The starting design was a 67-residue minibinder that laid two helices against the helical surface of its target, the FlgN protein from Sulfobacillus.

Target sequence: MTAKKFPQVLRDLEELERITEKKIQAVLGRKSAELVDLLQEQIDPMYRINAEIFEIAAMTEEERAELASHITRWANREEYLGNLLEEHLGYIAYLKALVGIKPDQRTGLDIGV

Starting binder sequence: MRERLEAIRREAARLFPEFAPRIEALEESGAGSRELERALGRFLAILYRAYTDIIADIIDEVFEEDD

On the binder's first helix, Ile8, Leu15 and Phe19 followed a largely nonpolar strip from target Leu39 to Phe54. On the second, Phe43 and Leu47 leaned on target Trp74, Tyr51 hydrogen-bonded to target Gln42, and Arg42 formed a salt bridge with target Glu79. All structures and binding outcomes here are predictions, with no experimental measurements behind them. Each design was compared with the parent sequence, meaning the best one so far, and its substitutions were carried forward only if the modelled interface improved.

The first design put phenylalanine in place of both Leu40 and Tyr51, isoleucine in place of Phe43 and alanine in place of Leu47. The modelled interface deteriorated. These binder residues had covered target Leu39, Met46, Ile71 and Trp74, and the variant could not be placed reliably. Phenylalanine lacks the hydroxyl that tyrosine uses for hydrogen bonding, which may have mattered, but no single substitution could be blamed.

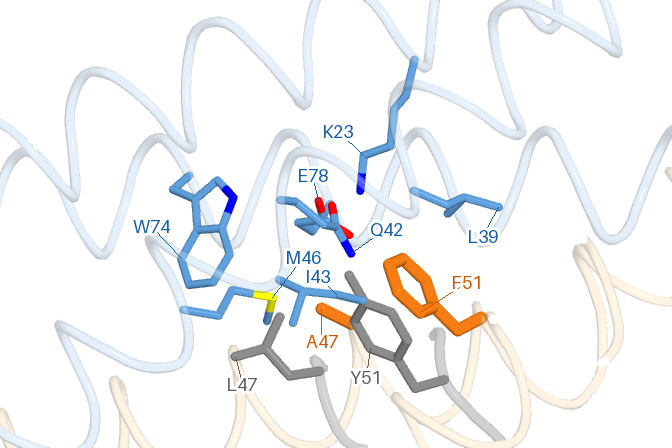
Phenylalanine in place of Tyr51 and alanine in place of Leu47 near target Gln42, Met46 and Trp74, with old side chains gray, new ones orange and target residues blue. The close-ups each come from a single predicted structure, whose polar contacts are dashed; the text follows the consensus of the predictions, so the two can differ.

Aspartate in place of Glu11 left the modelled interface about the same. The shorter acid gave up packing against target Ile43 and Tyr47 but kept a backbone hydrogen bond to the latter. It also no longer sat near the like charge of target Asp44, so loss and relief may have balanced.

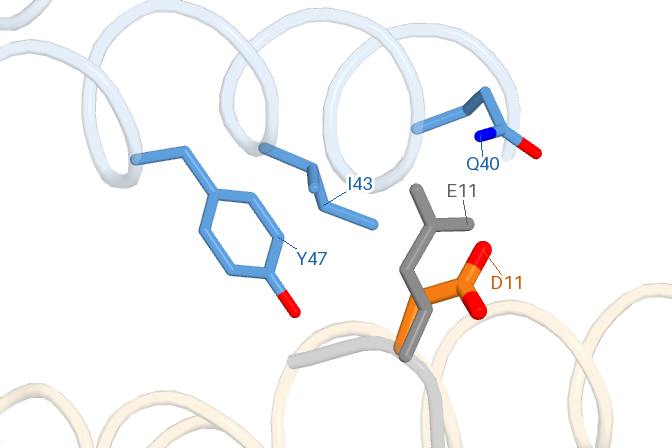
Aspartate in place of Glu11, with target Gln40, Ile43 and Tyr47.

With glutamine in place of both Ser33 and Arg42, tyrosine in place of Glu35 and isoleucine in place of Ala39, the modelled interface deteriorated. No dependable binding arrangement emerged. Neutral glutamine could not preserve the salt bridge to target Glu79, and the bulkier side chains may have crowded target Ala68 and Ile71.

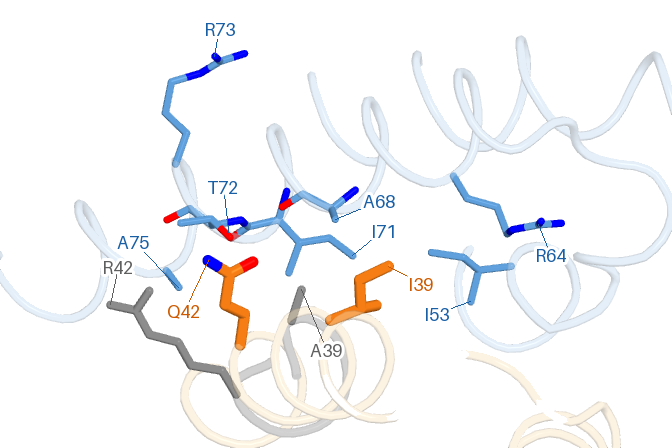
Glutamine in place of Arg42 and isoleucine in place of Ala39, laid onto the earlier pose near target Ala68, Ile71 and Ala75.

Another design combined phenylalanine in place of Leu36, alanine in place of Leu47, lysine in place of Arg49 and asparagine in place of Ala50. The modelled interface improved, and all four entered the parent sequence. Leu36 had touched target Arg64 and Ala68, whereas the larger ring reached the nonpolar target residues Ile56, Leu67 and Ile71. Lys49 gained a salt bridge to target Glu86, and Asn50 hydrogen-bonded to the side chain and backbone of target Glu78. Together these gains plausibly outweighed the packing that binder position 47 lost against target Met46 and Trp74.

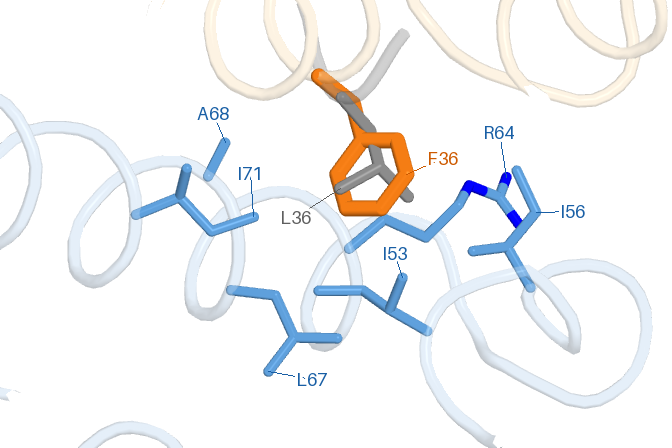
Phenylalanine in place of Leu36, with target Ile56, Leu67, Ala68 and Ile71.

Asparagine in place of Phe19, together with aspartate in place of Glu64, made the modelled interface deteriorate sharply. The variant's placement was uncertain. In the parent sequence, Glu64 had no lasting contact while Phe19 rested on target Asn50 and Phe54, so trading that ring for a small polar amide was the likelier cause.

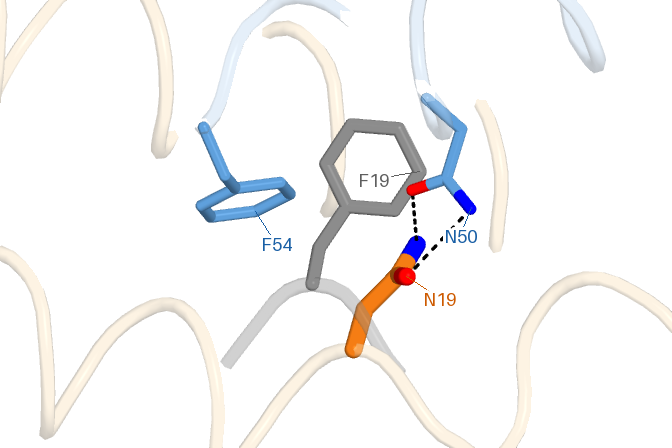
Asparagine in place of Phe19, with target Asn50 and Phe54.

Leucine in place of Phe19 was tried alone, and the modelled interface deteriorated. Although hydrophobic, leucine did not hold the contacts with target Asn50 and Phe54. The site therefore seemed to need the reach or flat face of the ring as well as its nonpolar character.

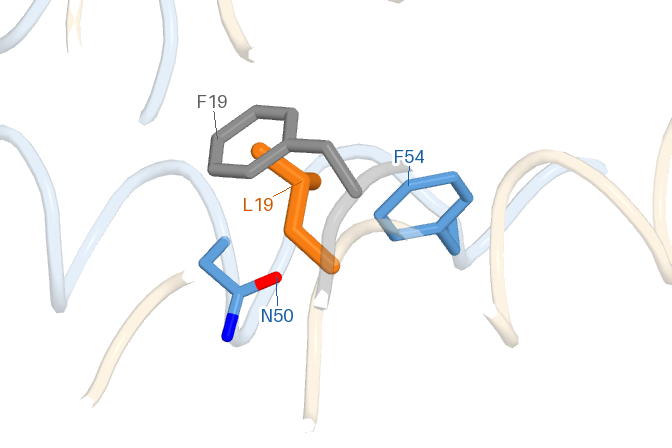
Leucine in place of Phe19, beside target Asn50 and Phe54.

With isoleucine in place of Gly32 and alanine in place of Phe43, the modelled interface improved greatly, and both were kept. Ile32 only grazed target Ile56 and Arg64. Phe43 had lain against target Ile71 and Trp74, while Ala43 met target Trp74 and Ala75. The binder shifted, bringing Ala47 onto target Trp74 and Phe19 onto target Met46 and Ile49. Removing bulk may have let the helices seat better, although the two substitutions were not tested separately.

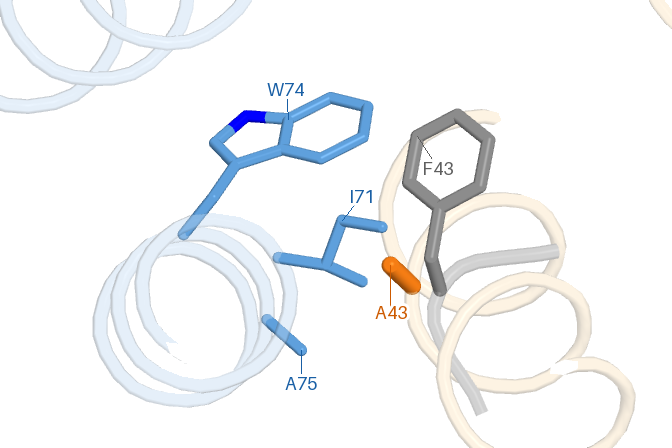
Alanine in place of Phe43, with target Ile71, Trp74 and Ala75.

Lysine in place of Arg14 and methionine in place of Phe16 caused the modelled interface to deteriorate. Lys14 brushed target Tyr47 as arginine had, and Met16 retained the contact with target Met46. The contacts did not explain the decline.

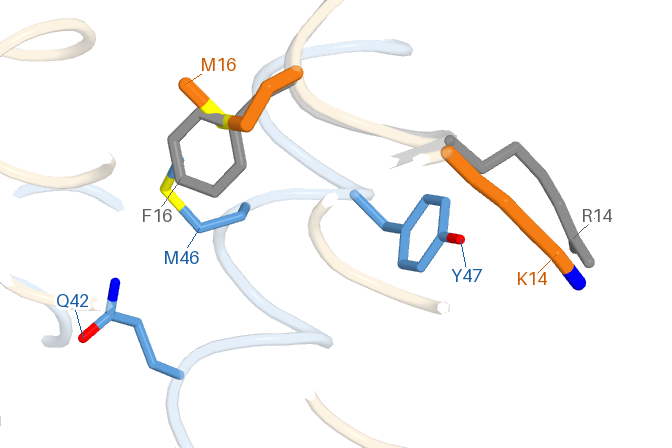
Methionine in place of Phe16 and lysine in place of Arg14, with target Met46 and Tyr47.

The next design carried aspartate in place of Glu18, threonine in place of both Arg42 and Asp57, and methionine in place of Val62. The modelled interface was essentially unchanged. Asp18 kept a hydrogen bond to target Asn50, Thr57 traded a hydrogen bond to target His88 for packing, and Met62 stayed disengaged. Thr42 lost the links to target Asn76 and Glu79, which were either dispensable or offset, perhaps by a new salt bridge from binder Asp60 to target Lys96.

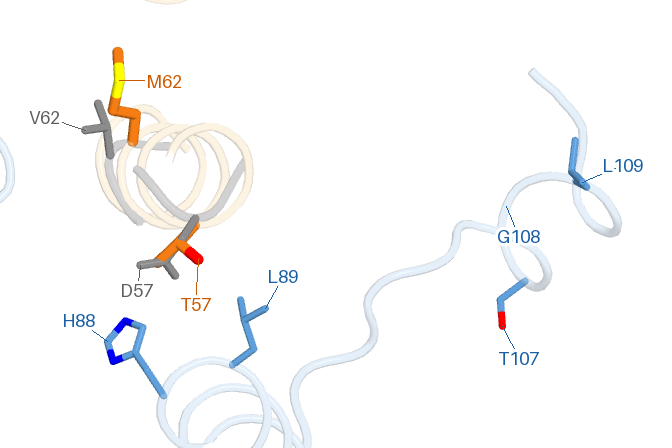
Threonine in place of Asp57 and methionine in place of Val62, with target His88 and Leu89.

When glutamine in place of Ala12 was paired with asparagine in place of Ala47, the modelled interface deteriorated. Gln12 lost a faint contact with target Ile43. Asn47 still lay against target Trp74 and Glu78 and added hydrogen bonds to target Gln42 and Glu78. Burying an amide strips water from it, and the new bonds may not have repaid that cost.

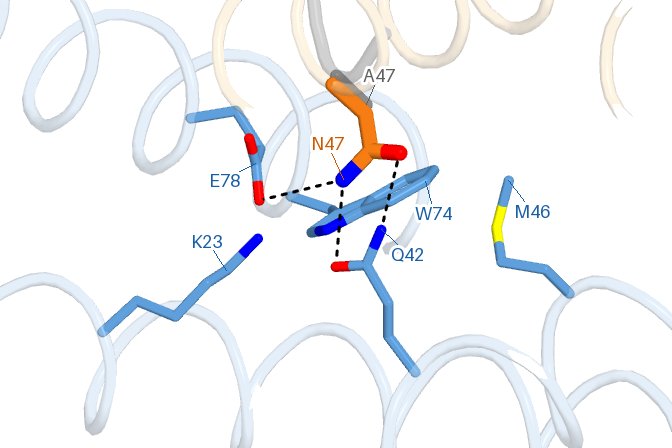
Asparagine in place of Ala47, with target Gln42, Trp74 and Glu78.

Glutamine in place of Asp57 made little difference to the modelled interface. Contact with target Leu89 persisted, and packing replaced the hydrogen bond to target His88. As with threonine earlier, that bond appeared to be expendable.

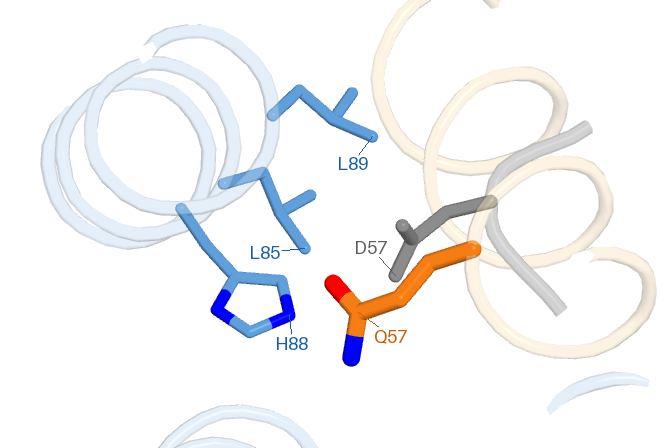
Glutamine in place of Asp57, with target Leu85, His88 and Leu89.

With aspartate in place of Val62 and leucine in place of Phe63, the modelled interface held steady. Neither position in the binder's tail engaged the target consistently before or after, which probably explained the tolerance.

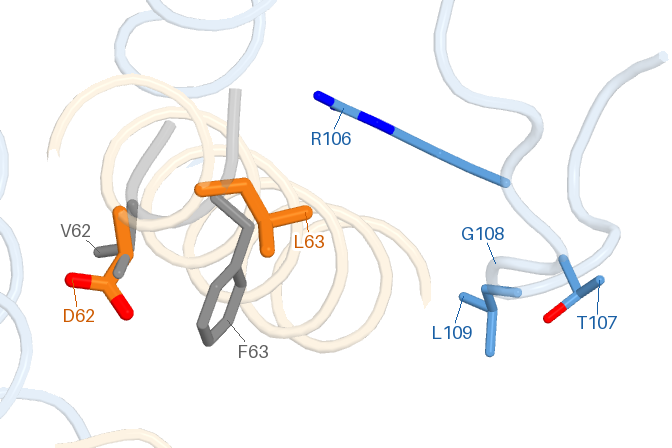
Leucine in place of Phe63 and aspartate in place of Val62, with target Arg106 through Leu109.

Glutamine in place of Phe16 came next, with asparagine in place of Glu61, and the modelled interface deteriorated severely. Gln16 lost the ring's contact with target Met46, and Asn61 lost a marginal one with target His88. The binder moved, parting Leu15 and Glu18 from target Asn50, and Phe19 from target Ile49. Since both designs that replaced Phe16 fared worse, its ring may have helped seat the first helix, though neither isolated it.

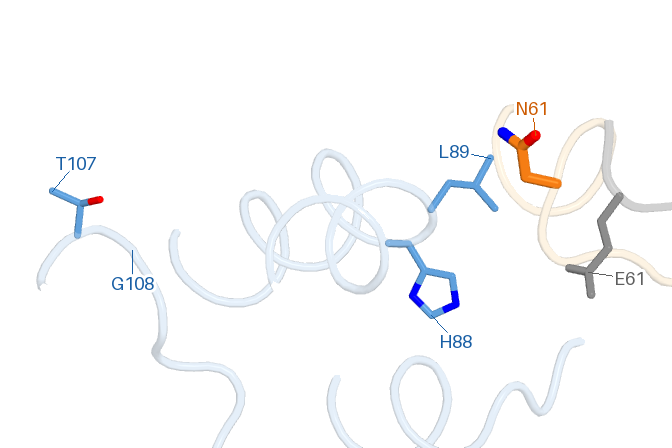
Asparagine in place of Glu61, with target His88 and Leu89.

Proline in place of Glu65 improved the modelled interface and joined the parent sequence. Neither residue made a stable contact with the target, so contacts offered no explanation. Proline restricts backbone motion, and a stiffer tail was one possibility.

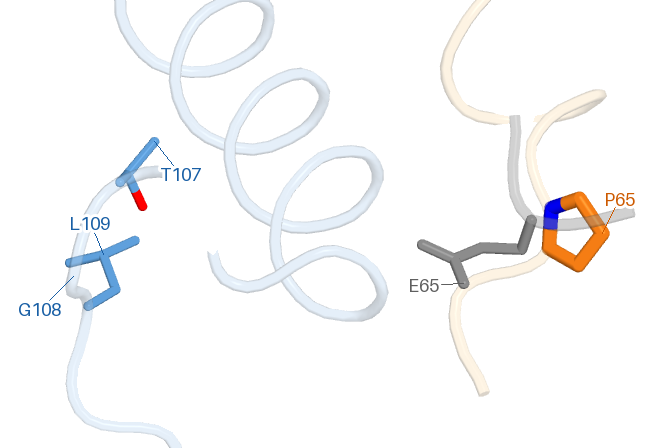
Proline in place of Glu65, with target Thr107, Gly108 and Leu109.

A design with leucine in place of Ile8 and lysine in place of Arg22 improved the modelled interface and became the parent sequence. Leu8 covered target Leu39 and Gln40, as isoleucine had. Lys22 preserved arginine's packing against target Ile53 and Phe54 and its hydrogen bond to the backbone of target Asn50, while also bonding to that residue's side chain. The added bond may have helped, as may leucine's different branching.

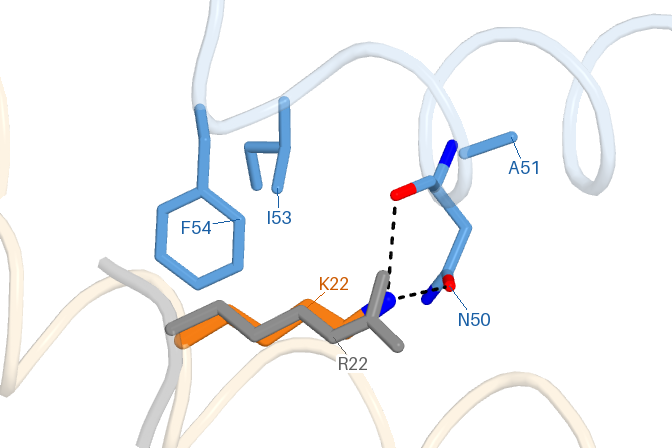
Lysine in place of Arg22, with target Asn50, Ile53 and Phe54.

Alanine in place of Pro21 and valine in place of Ile23 left the modelled interface much as it was. Binder position 21 remained out of contact, and the smaller Val23 still reached target Ile53. Some packing elsewhere, including that of Lys22 on target Phe54, vanished without evident cost.

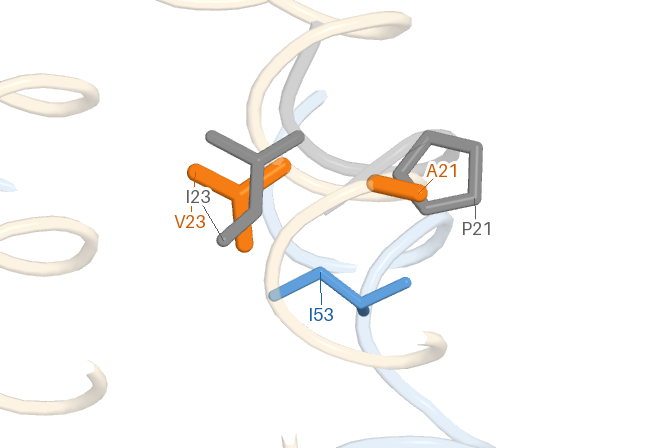
Valine in place of Ile23 and alanine in place of Pro21, with target Ile53.

Tyrosine in place of Ala31, phenylalanine in place of both Ala43 and Asp60, and glutamate in place of Asp66 together made the modelled interface deteriorate greatly. Binder positions 31 and 66 lost their contacts with target Ala57 and Ala33, respectively, and Phe60 found no partner. Phe43 met target Met46 and Trp74 in a shifted pose that drew Phe36 off target Arg64 and Leu67. This fitted the idea that bulk at position 43 hindered seating, without proving it.

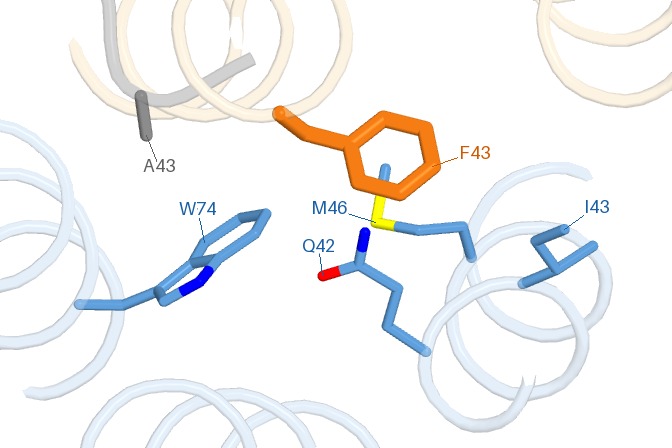
Phenylalanine in place of Ala43 near target Met46 and Trp74, with the old binder laid onto the new pose.

With lysine in place of Arg9 and isoleucine in place of Leu15, the modelled interface showed no real change. Binder position 9 stayed clear of the target, and Ile15 covered target Met46, Tyr47 and Asn50 as leucine had, suggesting that either shape suited this patch.

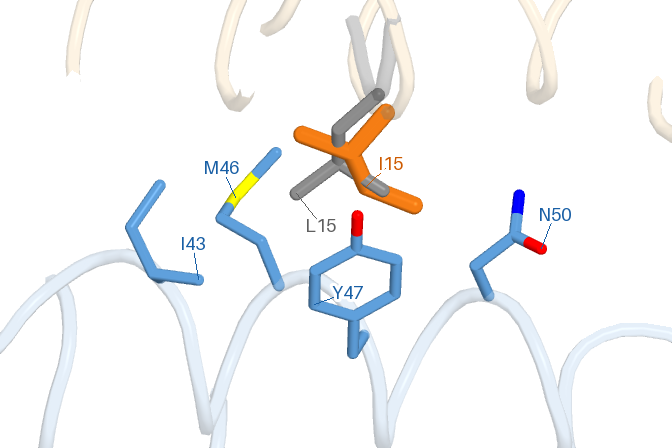
Isoleucine in place of Leu15, with target Met46, Tyr47 and Asn50.

The best design overall was the one that introduced Leu8 and Lys22, having inherited Ile32, Phe36, Ala43, Ala47, Lys49, Asn50 and Pro65. Its modelled interface was greatly improved over the start and was predicted with confidence.

Final binder sequence: MRERLEALRREAARLFPEFAPKIEALEESGAISREFERALGRALAIAYKNYTDIIADIIDEVFEPDD

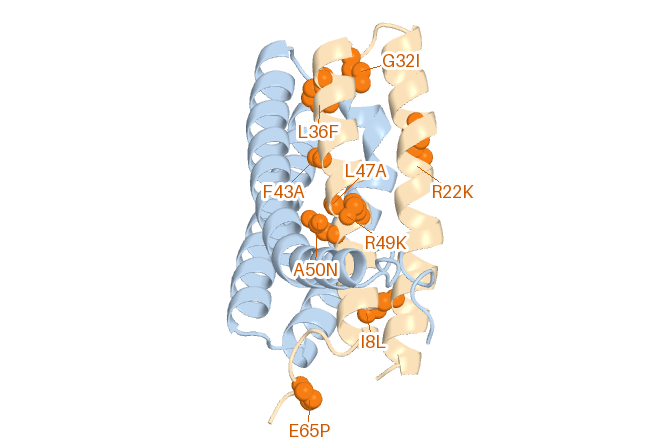
The whole final complex, with the target pale blue, the binder pale orange and side chains that differ from the start as orange spheres.

Taken together, the predictions favored a nonpolar face on the binder's first helix, with aliphatic side chains at positions 8 and 15 and aromatic rings at 16 and 19 against the strip around target Met46. The case for Phe19 was the clearest, because a single substitution isolated it. On the second helix they favored a large ring at position 36 beside target Leu67 and Ile71, but small side chains at binder positions 43 and 47 opposite target Trp74, although these preferences came from combined substitutions.

Around that core, the favored polar pairings were binder Lys22 with target Asn50, binder Lys49 with target Glu86, and binder Asn50 with target Glu78. Proline was favored at binder position 65, while positions 57, 62 and 63 tolerated the changes tried. The predictions argued against removing the binder's rings at 16 and 19, especially for polar side chains, and more tentatively against restoring bulk at 43 or placing an amide at 47, even one that added hydrogen bonds.